Engineer: The target is a thiamine-binding protein from Spirochaetota, possibly a single domain of it: MQVKSSCAIQVVPIGIEDKSNMYEFIDFAINIIKESNLKYLVTPFETVIEGNLVEILALIEKVNDTLLKKGLKTICMNIKLWSGDIGTIEEKLEKYT

The starting design is a 70-residue minibinder: SEERQRREVRELIEEAREIIEELEARGGDSPRAQYYIAGFRQMIRELRENPLEVIIDKYKVALYNYKRLN

Backbone model:
Amino acid sequence: MQVKSSCAIQVVPIGIEDKSNMYEFIDFAINIIKESNLKYLVTPFETVIEGNLVEILALIEKVNDTLLKKGLKTICMNIKLWSGDIGTIEEKLEKYT
Amino acid sequence: SEERQRREVRELIEEAREIIEELEARGGDSPRAQYYIAGFRQMIRELRENPLEVIIDKYKVALYNYKRLN
């Protein structure tokens, strides 16, 4: 059963000395999220994603698998999930405007 | 390796301090500015207390994203 959920994810490529190479992985991860058509917001410390739980978990898996296939050796993902009666991204943005 | 790590931590902390100072100088009372200031203050605290590679890399990501957003 699908549930409305919100995810705060931080994708961290680990152990990349070359800044340009590290940045390419970060940009690629953000682009995967952008192309998912789920509602999202990028901040310096996390990316917030809204959707049902199945959609969010599939997106996380896609980011993980795609980055590893592109040659990333180690990835850390910090993930927080909320489900149920939660605020929306719009309500959270109102707090920050 | 250990000296390089200490240097990287020092550089990250200094960048965070500069960002906080700039945000405060622009009138850091908006919710967005307060969110950034709190996040960068936590960055400084965590880097001082727990400078593991994963923590350092986490904050390299944060700085890159801040720059691309601002």

Where do they meet?

Analyst: The binder's second helix lies against target Pro44, Phe45 and Tyr96. Its third spans target Val12, Ile14, the helix bearing Met22 to Asp27, and Val42 to Pro44. All structures and binding outcomes here come from computation, not experiment. Each mutant is built on, and compared with, the best design so far.

Engineer: Take K60Y. The binder's Lys60 rests against target Met22.

Analyst: This mutation is expected to enhance affinity, and it is carried forward. Tyr60 lies against target Lys19, which also gains a salt bridge to binder Glu8, while binder Val61 shifts from target Val12 to Met22. Removing a positive charge near Lys19 and offering it an aromatic face probably helps.

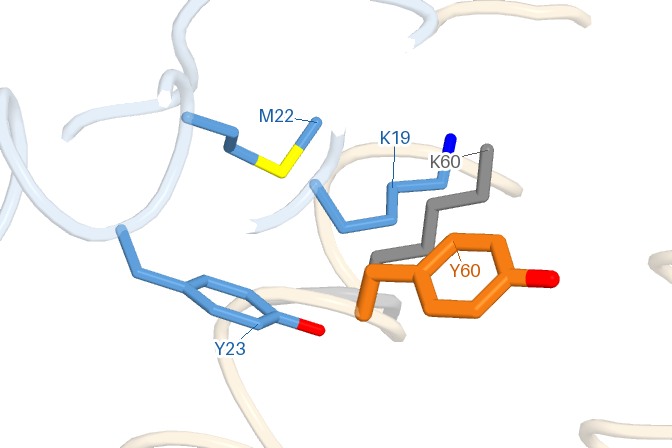
K60Y beside target Lys19, Met22 and Tyr23, with the old side chain gray, the new one orange and target residues blue. Dashes in these pictures mark polar contacts in a single prediction; only those that persist from model to model count as bonds in the text.

Engineer: What about Y64M? Tyr64 contacts target Tyr23, Ile26 and Asp27, hydrogen-bonding to the last.

Analyst: Predicted affinity is far lower, so Tyr64 stays. The model finds no reliable placement for this binder. Methionine lacks both the ring and the hydroxyl, suggesting that their combination anchors the helix.

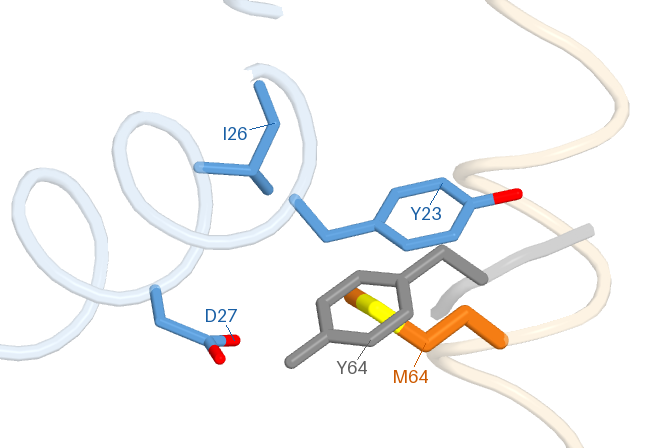
Y64M with target Tyr23, Ile26 and Asp27.

Engineer: And L52T with A62V? Loop residue Leu52 has no lasting target contact, and Ala62 touches target Phe45.

Analyst: The mutant is more likely to bind, by the model, and becomes the best design so far. Thr52 stays off the target, while Val62 meets both Pro44 and Phe45. Binder Val61 returns from target Met22 to Val12, and binder Val54 loses target Cys76. Valine plausibly fills a small hydrophobic gap, though neither mutation is tested alone.

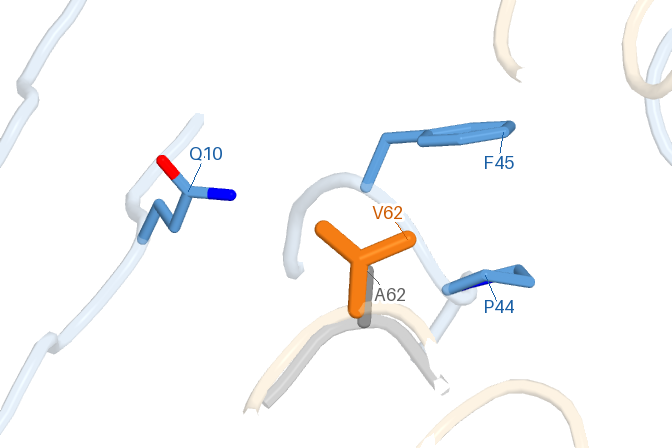
A62V with target Gln10, Pro44 and Phe45.

Engineer: How do Y35F and F40L fare? Both old rings touch target Phe45, and Tyr35 also meets Tyr96.

Analyst: Predicted affinity is about the same, and neither is kept. Phe35 retains both partners and adds target Lys95, while Leu40 only grazes Phe45. The hydroxyl looks dispensable, although a gain and a loss could be cancelling.

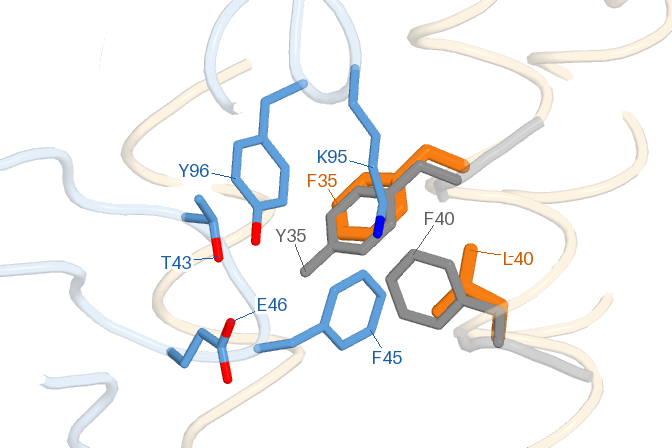
Y35F and F40L with target Thr43, Phe45, Glu46, Lys95 and Tyr96.

Engineer: Suppose Y35F comes with E21R. Tyr35 lies against target Phe45 and Tyr96; Glu21 has no stable partner on the target.

Analyst: The pair is expected to leave affinity essentially unchanged, and is set aside. Arg21 finds no partner either, and Phe35 holds the same two aromatics, so the ring seems to do the work.

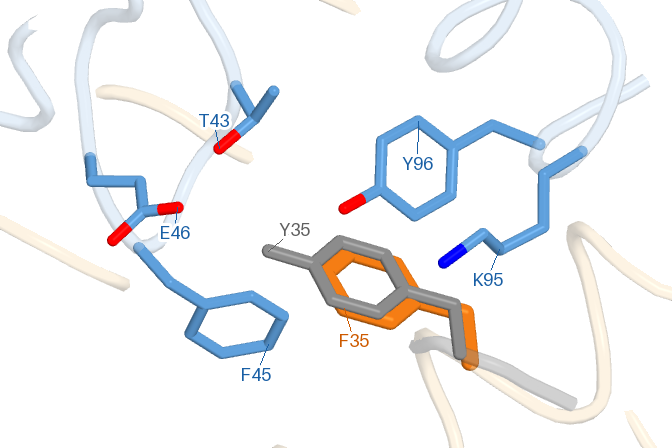
Y35F with target Thr43, Phe45, Glu46, Lys95 and Tyr96.

Engineer: What of R4H and R32K? Arg4 touches target Glu17 and hydrogen-bonds to its backbone, near the positive Lys19. Arg32 contacts target Tyr96 and Thr97.

Analyst: By the model, binding is about as likely, so both arginines remain. His4 loses contact and Lys32 keeps only Tyr96. Relief of repulsion from Lys19 may offset the lost hydrogen bond.

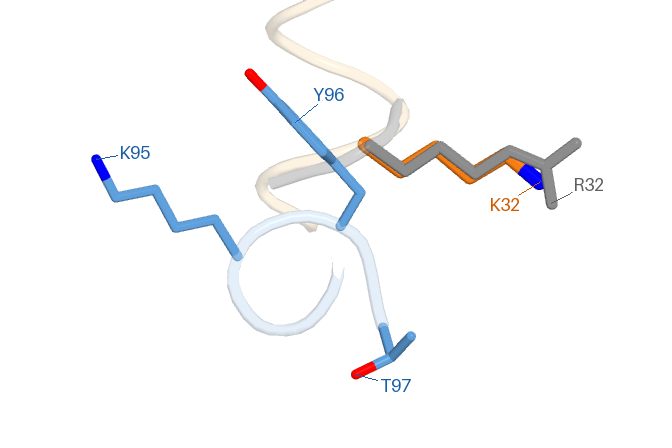
R32K with target Lys95, Tyr96 and Thr97.

Engineer: Consider P31K with G39Q. Pro31 sits against target Lys95, and Gly39 just brushes Phe45.

Analyst: Predicted affinity hardly moves, and neither is adopted. Lys31 skims target Glu94 and Lys95. Gln39 and binder Tyr36 gain contact with target Phe45, as binder Glu53 does with Ile14. Extra contact evidently need not help.

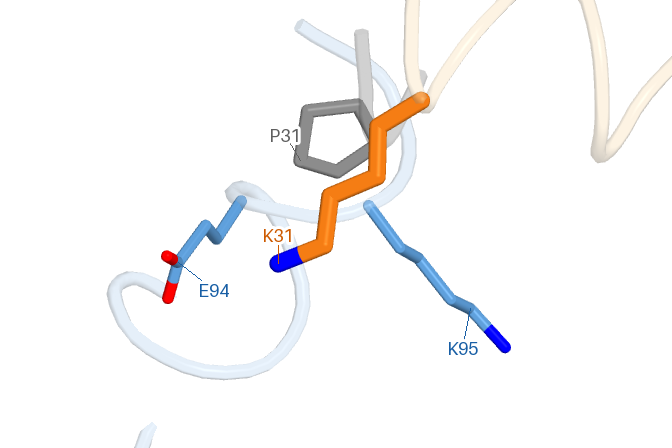
P31K with target Glu94 and Lys95.

Engineer: And R4F with E53D? Arg4 holds target Glu17, while Glu53 grazes Ile14 and Gly15.

Analyst: No real change in affinity is expected, so the design stands. Neither new residue engages the target. Binder Glu8 loses its salt bridge, and binder Asp57 loses target Ile14 and its hydrogen bond to the Gly15 backbone. This edge appears forgiving.

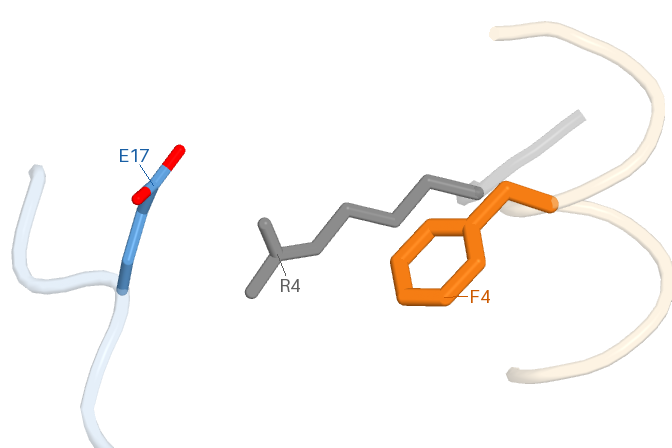
R4F with target Glu17.

Engineer: What does R17Q do? The binder's Arg17, on its first helix, makes no lasting target contact.

Analyst: Predicted affinity stays level, and Arg17 is retained. Gln17 is also away from the interface, which likely explains it, though binder Glu53 gains contact with target Ile14.

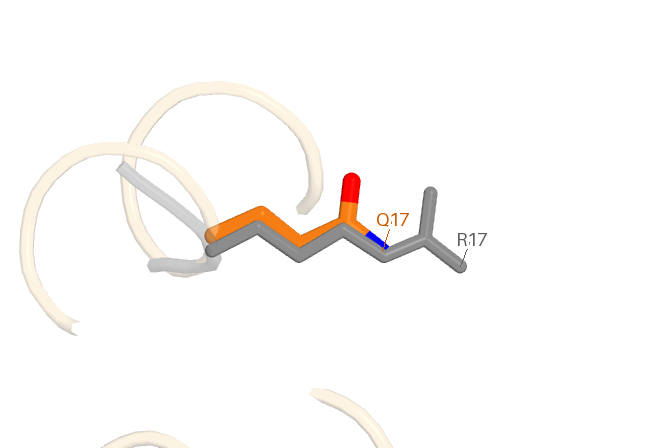
R17Q, with no target residue close enough to draw.

Engineer: Now E53D with L69N. Glu53 brushes target Ile14 and Gly15; Leu69 covers Val42, Thr43 and Pro44.

Analyst: This mutant is less likely to bind, by the model, and is dropped. Neither replacement holds the target, and binder Asp57 again loses Ile14 and Gly15. E53D and those losses were tolerated alongside R4F, so I suspect polar asparagine abandoning leucine's hydrophobic patch.

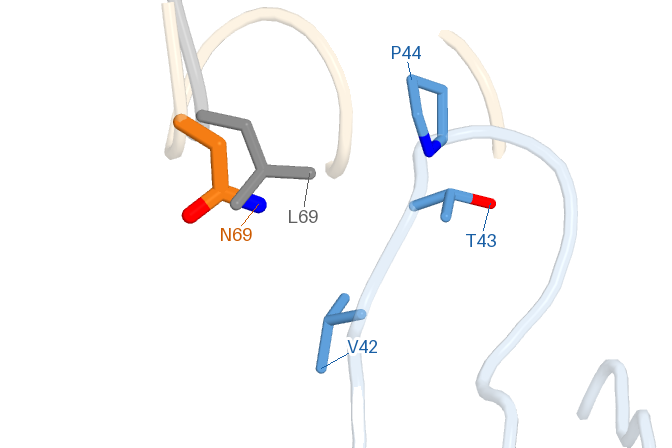
L69N with target Val42, Thr43 and Pro44.

Engineer: How about R4Y and N65H? Arg4 bonds to target Glu17, and Asn65 touches Pro44.

Analyst: Expected affinity is much the same, so neither carries forward. Tyr4 disengages, while His65 reaches target Ile30 and Val42 as well as Pro44. A ring seems to fit there without clear benefit.

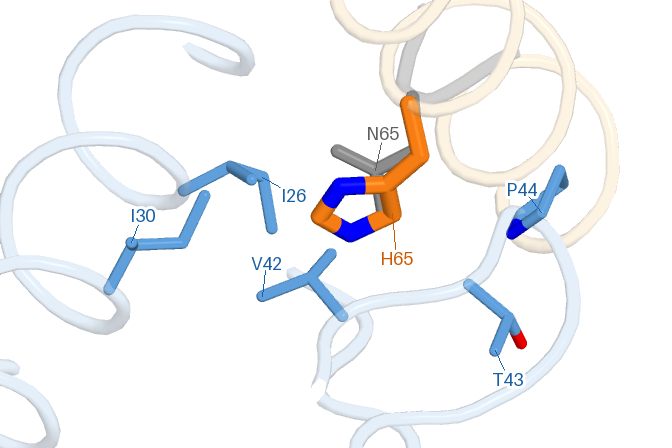
N65H with target Ile26, Ile30, Val42, Thr43 and Pro44.

Engineer: And E21R alone, where the binder's Glu21 has no regular target contact?

Analyst: The model sees little difference in binding, and Glu21 stays. Arg21 is likewise uninvolved, which suggests Y35F was also neutral in their earlier pairing.

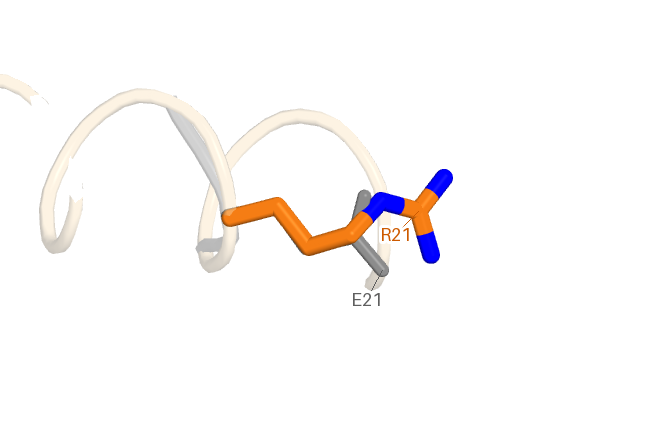
E21R, with no target residue near enough to show.

Engineer: What happens with F40W and V61A? Phe40 meets target Phe45, and Val61 nestles against Val12 and Ile26.

Analyst: Together they are expected to reduce affinity, and are discarded. Trp40 adds target Pro44, but Ala61 only skims Val11, Met22 and Ile26. Binder Tyr35 and Tyr36 lose target Phe45 and Pro44, respectively. Alanine may leave a cavity, or tryptophan may crowd its neighbours.

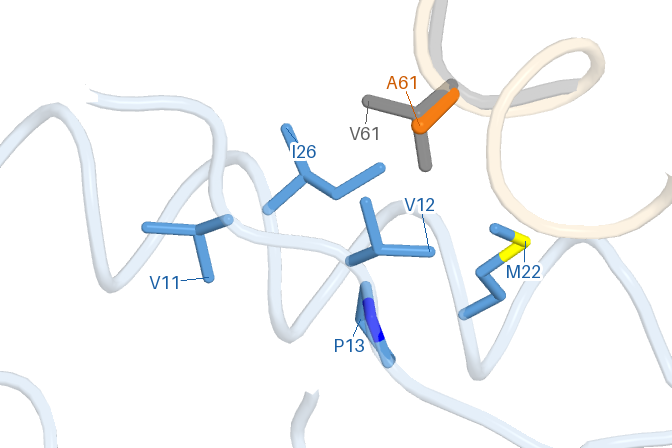
V61A with target Val11, Val12, Pro13, Met22 and Ile26.

Engineer: Take R4H with Y36W. Arg4 contacts target Glu17, and Tyr36 lies on Pro44.

Analyst: Predicted affinity is lower, so the pair is rejected. His4 lets go; Trp36 keeps Pro44, but binder Tyr35 loses target Phe45. Since R4H appeared in a neutral mutant earlier, tryptophan's bulk is the likelier cause.

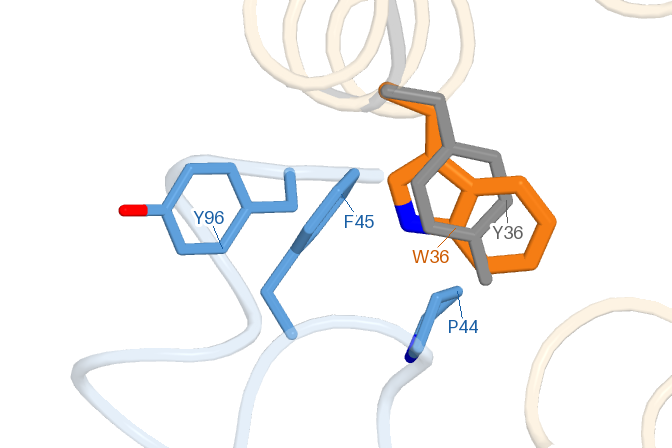
Y36W with target Pro44, Phe45 and Tyr96.

Engineer: What about R32S and V62I? Arg32 touches target Tyr96 and Thr97; Val62 touches Pro44 and Phe45.

Analyst: By the model, this mutant is less likely to bind, and it is not kept. Ser32 retains only Tyr96, and Ile62 has valine's partners. Serine may cover too little, or isoleucine may fit too tightly.

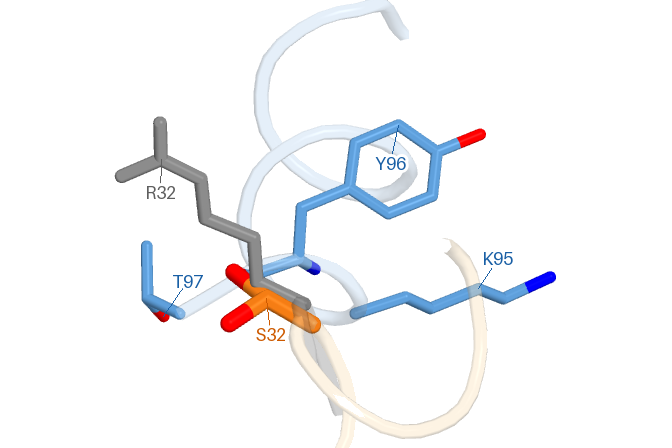
R32S with target Lys95, Tyr96 and Thr97.

Engineer: And V62M, again replacing the valine against target Pro44 and Phe45?

Analyst: It is expected to reduce affinity, so valine stays. Met62 keeps both partners, but binder Phe40 loses target Phe45 while binder Tyr36 gains it. The longer chain probably disturbs a space suited to valine.

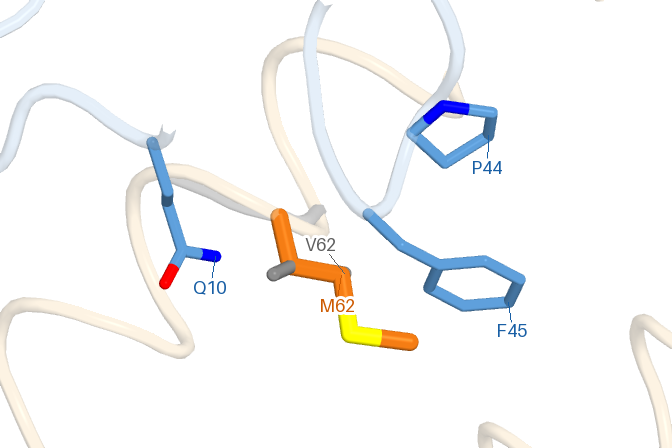
V62M with target Gln10, Pro44 and Phe45.

Engineer: Consider E53Y with K58V. Glu53 grazes target Ile14 and Gly15, and Lys58 lies along Gln10 and Val12.

Analyst: Predicted affinity is lower, and both are left behind. Tyr53 makes no stable contact, and Val58 keeps only Val12. Losing lysine's reach to Gln10 may matter, but the two effects cannot be separated.

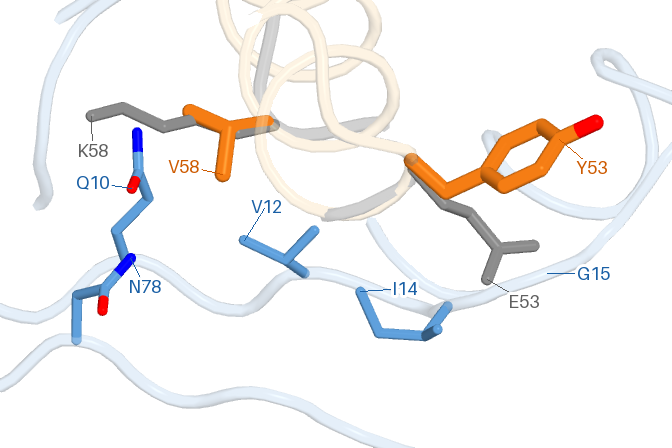
K58V and E53Y with target Gln10, Val12, Ile14, Gly15 and Asn78.

Engineer: How do Y66V and L69I compare? Both old residues touch target Pro44, and Leu69 also meets Val42 and Thr43.

Analyst: Binding is about equally likely, by the model, and neither is retained. Val66 keeps Pro44, while Ile69 keeps Thr43 and Pro44. Unlike asparagine, isoleucine preserves hydrophobic cover, which may be enough.

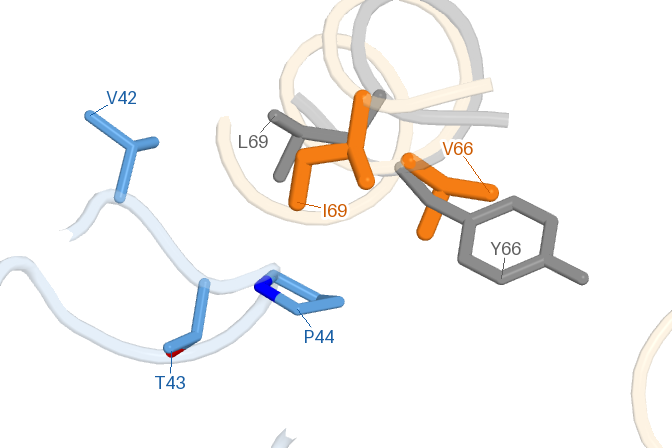
L69I and Y66V with target Val42, Thr43 and Pro44.

Engineer: Which design is best overall?

Analyst: The one carrying L52T, K60Y and A62V, with a confidently modelled interface and far higher predicted affinity than the start: SEERQRREVRELIEEAREIIEELEARGGDSPRAQYYIAGFRQMIRELRENPTEVIIDKYYVVLYNYKRLN

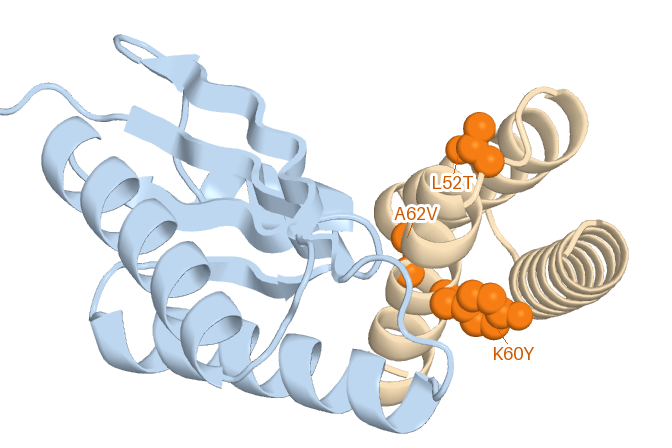
The final complex, with the target pale blue, the binder pale orange and side chains that differ from the start as orange spheres.

Engineer: So what does this target want from a binder?

Analyst: The predictions favor an interface carried by the binder's third helix. Tyr64 matters most clearly, meeting target Tyr23, Ile26 and Asp27 with a ring and a hydroxyl. They also favor tyrosine at binder position 60 beside target Lys19, and compact valine at 62 against target Pro44 and Phe45.

Paired mutations suggest, less firmly, keeping binder Val61 against target Val12 and Ile26, long Lys58 near target Gln10, a branched hydrophobic residue at binder position 69, and an aromatic ring at 35. Binder positions 4, 17 and 21 look tolerant.

The modelled results argue against methionine at binder positions 62 or 64 and, more tentatively, against isoleucine at 62, tryptophan at 36 or 40, alanine at 61 and asparagine at 69. Around target Pro44 and Phe45, a close fit appears to count for more than bulk.